A largely nonpolar surface, spread across several helices and bordered by hydroxyls, amides and exposed loop backbone, requires a binder to cover hydrocarbon without stranding polar groups. Such a site on the WAC domain of the Dictyostelium discoideum DDT domain-containing protein DDB_G0282237 was the target of an 83-residue minibinder. All structures and effects on binding described here were computed, and none was measured.

Target sequence: EEYFVIKFTKEHFKRYKDYIDRYELYRQKIWTCSITGKQNLTFEEALLSEKNASEKVSKVSELLLPHCLEFIQYKEITLEEMTNQLYEFLLMNYYPGEIVSFKKAN

Starting binder: SISKKEAFKQLAQILANAYHEKLEYLRKLEEGEGSPEELRAEFERKKQEYVDEADEVLEEGLKSDDSDDNEPLYVMKDVIRQV

This is the structural model for those sequences.
Amino acid sequence: EEYFVIKFTKEHFKRYKDYIDRYELYRQKIWTCSITGKQNLTFEEALLSEKNASEKVSKVSELLLPHCLEFIQYKEITLEEMTNQLYEFLLMNYYPGEIVSFKKAN
Amino acid sequence: SISKKEAFKQLAQILANAYHEKLEYLRKLEEGEGSPEELRAEFERKKQEYVDEADEVLEEGLKSDDSDDNEPLYVMKDVIRQV
Repeated sequence: EEYFVIKFTKEHFKRYKDYIDRYELYRQKIWTCSITGKQNLTFEEALLSEKNASEKVSKVSELLLPHCLEFIQYKEITLEEMTNQLYEFLLMNYYPGEIVSFKKAN
Repeated sequence: SISKKEAFKQLAQILANAYHEKLEYLRKLEEGEGSPEELRAEFERKKQEYVDEADEVLEEGLKSDDSDDNEPLYVMKDVIRQV
């Protein structure tokens, strides 16, 4: 049986009107990436942003784990110091372009 | 709700607690202080409690309307799960 299909959601529609109404809704720039918070995206752009952000979070967490273990083992570090150093490390590795600009300006 | 920086601080504390528990589990296993199966089950139970706590903190931090980034919170939660 023939259907109209929206490829990025896999939604099937028997009637063209239902398909195009849904497709036009997804084309509006009203969607937000739930991970980064980036707004004014089409639905497909938001899905791609979520996928890319999720993949980066996974890679960054793998890289961060050994550094976390090093900080925790240093018994004289305070929670505030550990928090600040982990946060700074994440910014350096998570936003490399922004970090380079920051270091250059200072 | 709590600020995203406060959420990050709480996640860092949870991570430290979870890692300390893992070190204690590994010490007991190496020194023979209990059956390996029972030690592993107890550690996994405590780890799940930390993971659940981290999920709650993440959700509270995401409710914040401040302009700080969300990604560091997700990274910390994922690091805790990997302990």

Each variant was made from, and compared with, the best design so far, called the template.

## Variant 1: L15I and Y19M

Together, L15I and Y19M in binder helix 1 were predicted to be severely damaging. In the template, L15 lay against target C68 and I72, while Y19 covered target L69 and I72 and hydrogen-bonded to Q73. The variant could not be placed reliably on the target, so its contacts could not show how much each change mattered.

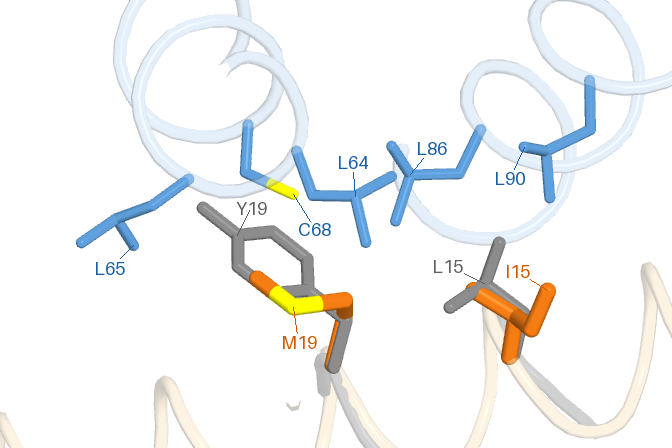
L15I and Y19M near target L64, L65, C68, L86 and L90, with the old binder laid onto the new pose; old side chains are gray, new ones orange and target residues blue. Throughout, dashed lines are the polar contacts of just the one model drawn; only those that persist from model to model count as bonds in the text.

## Variant 2: Y74L

Predicted affinity was far lower with Y74L in helix 3. The tyrosine had rested on target I35 and V57, bridging a loop and a helix. No dependable binding geometry emerged with leucine, which perhaps lacked the reach and flat face to span them.

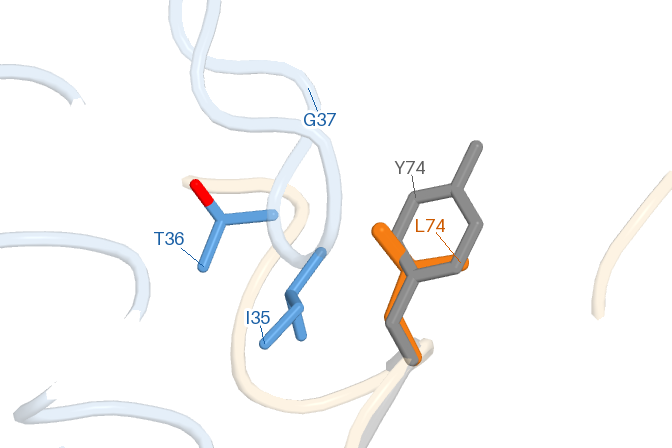
Y74L near target I35, T36 and G37, with the old binder laid onto the new pose.

## Variant 3: Y19N

Y19N was predicted to weaken binding. Asparagine still touched target L69 but lost both the contact with I72 and the hydrogen bond to Q73. A short amide probably could not replace a ring that covered hydrocarbon while carrying a hydroxyl to a distant partner.

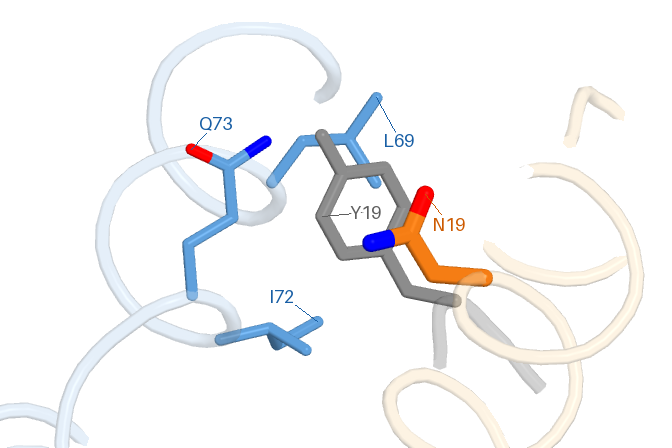
Y19N beside target L69, I72 and Q73.

## Variant 4: Y19K

Y19K was also expected to hurt. Lysine reached both target L69 and I72, but made no hydrogen bond to Q73. Length alone therefore seemed insufficient without tyrosine's rigid ring, its hydroxyl, or both.

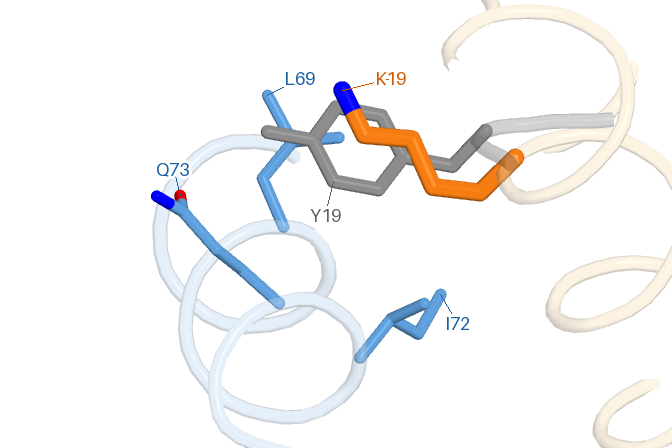
Y19K beside target L69, I72 and Q73.

## Variant 5: V79L

V79L in helix 3 was predicted to be tolerated, without displacing the template. Leucine met the same target residues as valine: S61, L64 and L65. The binder shifted, however, and its K5 formed a salt bridge with target E98 while its F8 left target T83, L86 and Y87. These effects may have cancelled.

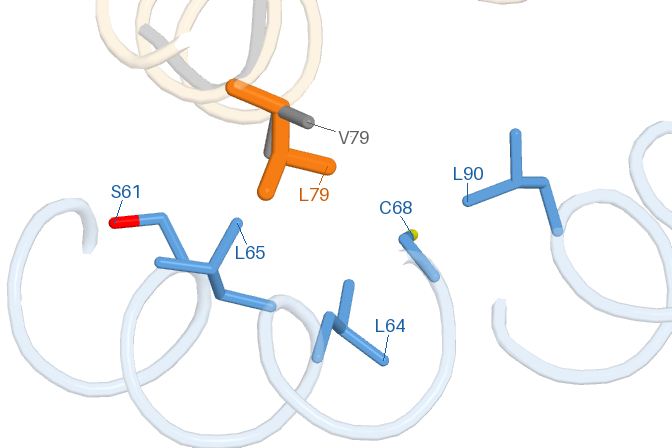
V79L near target S61, L64, L65 and C68, with the old binder laid onto the new pose.

## Variant 6: N70F

N70F, at the start of helix 3, was predicted to weaken binding greatly. Asparagine had hydrogen-bonded to the backbone of target I35, whereas phenylalanine only leaned on I35 and G37. Binder L15 and A16 also lost contacts. A bulky ring with no polar group probably suited this exposed backbone poorly.

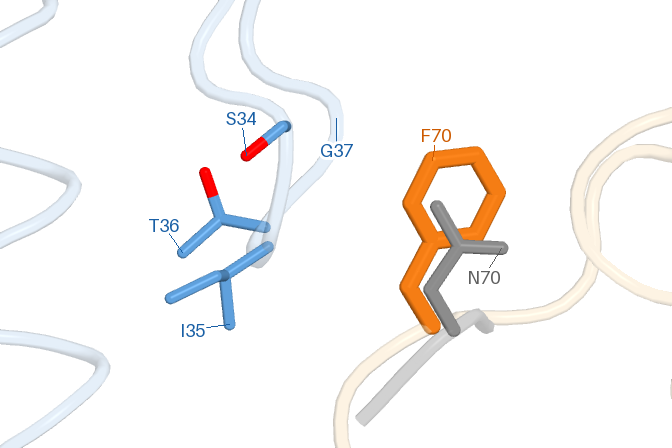
N70F beside target S34, I35, T36 and G37.

## Variant 7: V79M and Q82R

V79M and Q82R in helix 3 were jointly predicted to be advantageous, and both entered the template. Methionine kept valine's contacts and extended to target C68. Arginine preserved glutamine's hydrogen bond to target S61, added bonds to the side chain and backbone of S58, and lay along E62 and L65. Longer, flexible side chains appeared to suit this region, though neither change was tested alone.

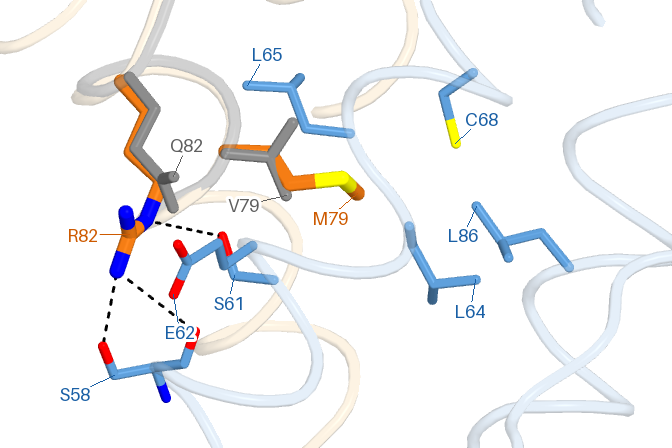
V79M and Q82R among target S58, S61, E62, L64, L65 and C68.

## Variant 8: A12L

A12L in helix 1 left predicted affinity about the same and was not kept. Alanine had touched target T83, and leucine also reached L79 and M82. Binder R82 meanwhile lost its bond to the target S58 backbone, possibly offsetting the added coverage.

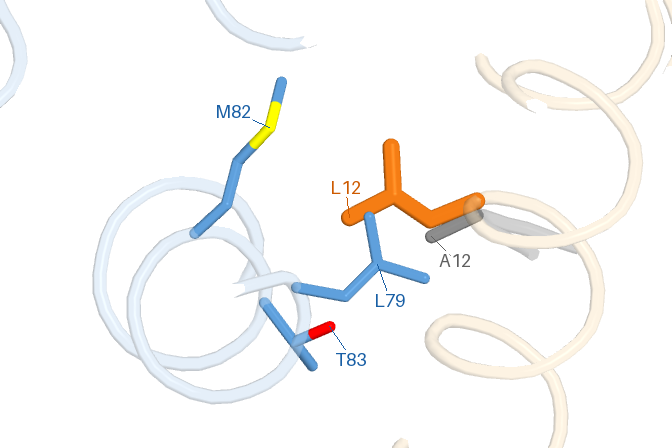
A12L beside target L79, M82 and T83.

## Variant 9: P72I

P72I in helix 3 was predicted to strengthen binding slightly and was carried forward. Isoleucine retained proline's contacts with target Y87, L90 and L91 and added Y94, while binder M76 reached target L86. Fuller coverage of this leucine and tyrosine patch may explain the small gain.

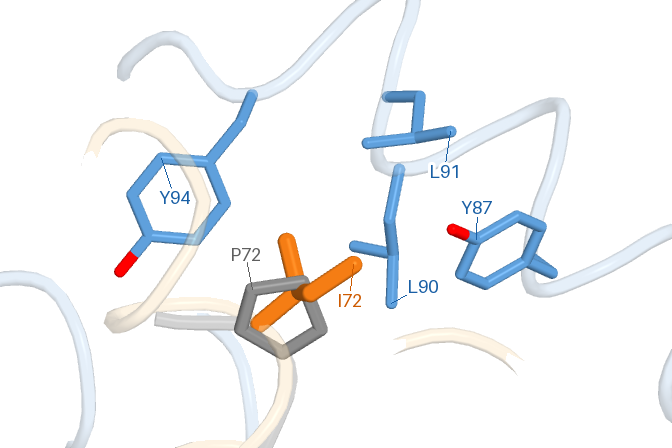
P72I against target Y87, L90, L91 and Y94.

## Variant 10: V75L

V75L in helix 3 was expected neither to help nor to hurt, so valine stayed. Both side chains touched target V60, S61 and Y94, but leucine exchanged V57 for L90. The extra carbon apparently redistributed the packing without improving it.

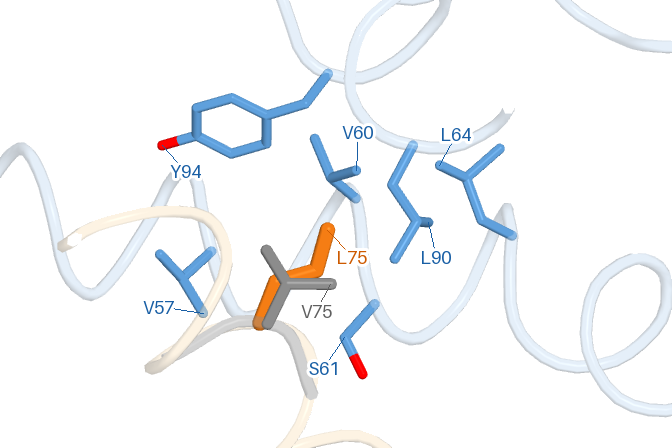
V75L among target V57, V60, S61, L90 and Y94.

## Variant 11: D69P

Predicted affinity was higher with D69P, in the loop before helix 3, and this variant became the template. Aspartate had made no lasting target contact in the preceding template, whereas proline settled against target L91 and Y94. Neighbouring binder N70 gained hydrogen bonds to the backbone of target I35 and T36. Proline may have helped by replacing a charge with nonpolar surface and by stiffening the loop.

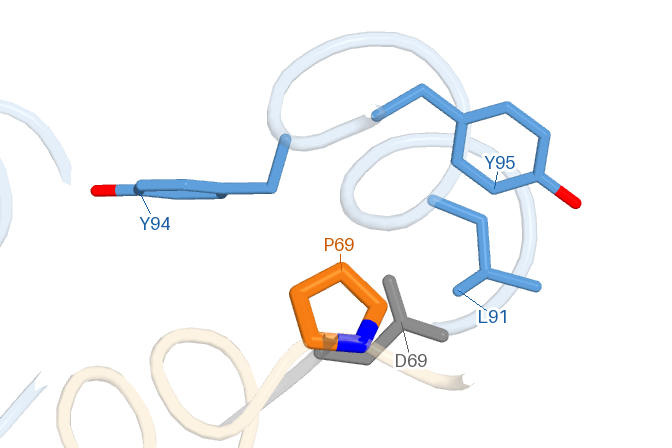
D69P beside target L91, Y94 and Y95.

## Variant 12: E71F and I72P

E71F combined with the reversion I72P was predicted to be damaging. Glutamate had lain against target T36, V57 and Y94; phenylalanine traded T36 for K56 and V60, and its backbone bonded to that of I35. Proline kept isoleucine's contacts and added target L91, while binder N70 switched its backbone bonding from target I35 and T36 to S34. The reversion presumably gave up its earlier small gain, but the share due to E71F remained unresolved.

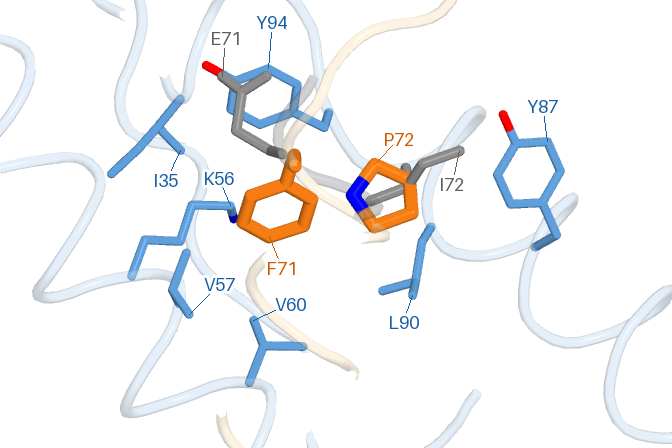
E71F and I72P among target I35, K56, V57, V60, Y87, L90 and Y94.

## Variant 13: L15I

On its own, L15I lowered predicted affinity. Its contact moved from target I72 to C68, and binder A12, A16 and L23 lost contacts along the same helix. Branching next to the backbone may have disturbed how helix 1 sat, which could also have contributed in variant 1.

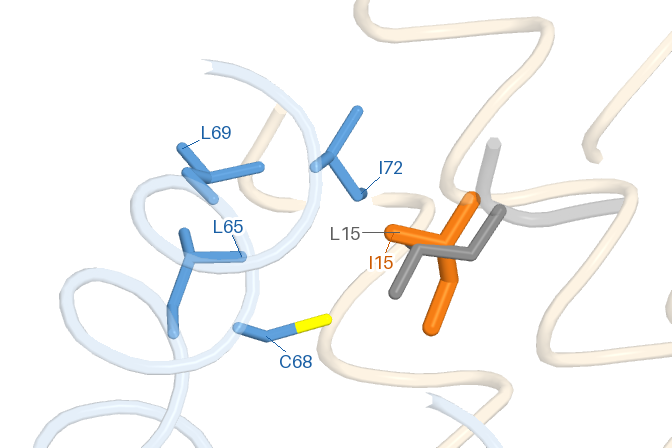
L15I near target L65, C68, L69 and I72.

## Variant 14: D68K

The loop change D68K was predicted to be tolerated but was not adopted. Aspartate's hydrogen bond to target Y87 gave way to lysine packing against Y87 and L91. That reversing the charge mattered so little suggested no strong electrostatic preference here.

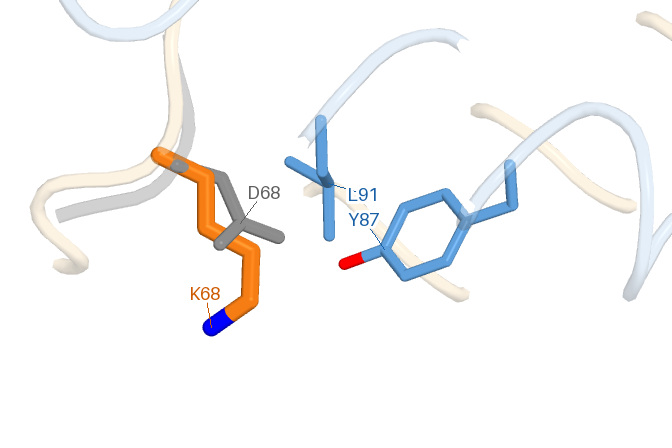
D68K beside target Y87 and L91.

## Variant 15: V83L

With V83L at the binder's C terminus, predicted affinity was essentially unchanged, and the template stood. Leucine made firmer contact with target L69, which valine had only grazed. Binder P69 and E71 lost touch with target Y94, however, so gains and losses may have balanced.

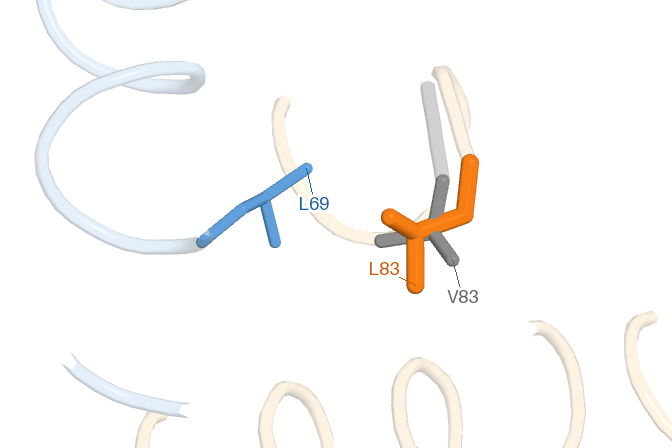
V83L beside target L69.

## Variant 16: D68M

D68M was predicted to be neutral and was set aside. Methionine rested on target Y87 instead of hydrogen-bonding to it, again suggesting a permissive position. Binder N70 lost its bonds to the target I35 and T36 backbone, and the contacts did not explain why this carried no evident cost.

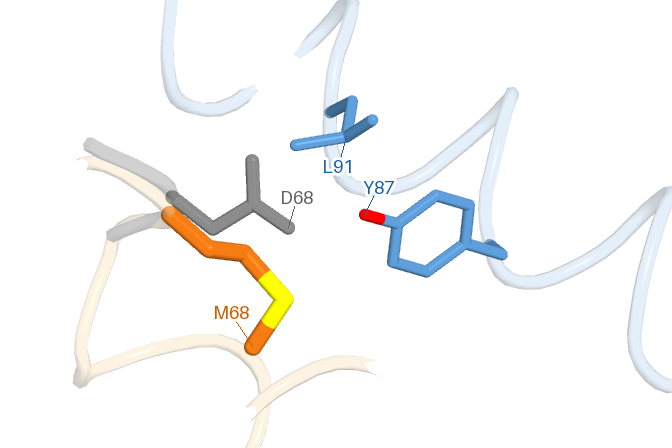
D68M beside target Y87 and L91.

## What the predictions favored

The best design carried D69P, P72I, V79M and Q82R. Its interface was modelled with confidence, and its predicted affinity was far higher than that of the starting binder.

Final binder: SISKKEAFKQLAQILANAYHEKLEYLRKLEEGEGSPEELRAEFERKKQEYVDEADEVLEEGLKSDDSDPNEILYVMKDMIRRV

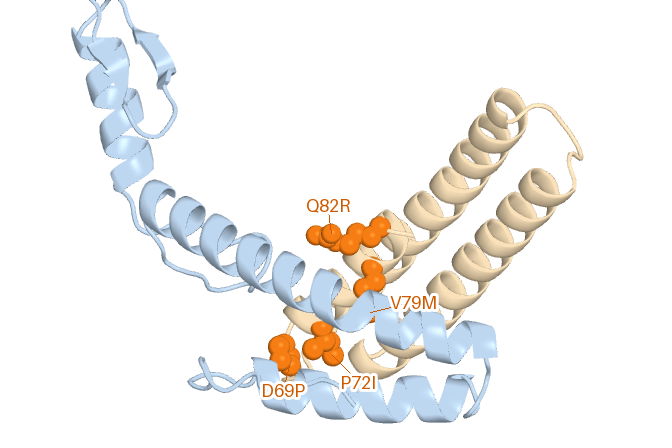
The final complex, with the target pale blue, the binder pale orange and the side chains that differ from the start as orange spheres.

The predictions favored a nonpolar face built from binder helices 1 and 3, edged with hydrogen-bonding groups. On the binder, this meant tyrosines at 19 and 74, leucine at 15, and a small polar asparagine at 70 facing the target's loop backbone. Proline at 69 and, more weakly, isoleucine at 72 suited the target's leucine and tyrosine patch. Methionine at 79 and arginine at 82 were favored as a pair, reaching target C68 and S58 respectively. Binder F8 also packed broadly but was never varied.

The changes to avoid were replacing either tyrosine with the nonaromatic residues tried, isoleucine at 15, phenylalanine at 70, and phenylalanine at 71 paired with proline at 72. Leucine at 12, 75, 79 or 83 and altered charge at 68 brought no predicted benefit, so a larger side chain or an added contact was not in itself a sign of a better design.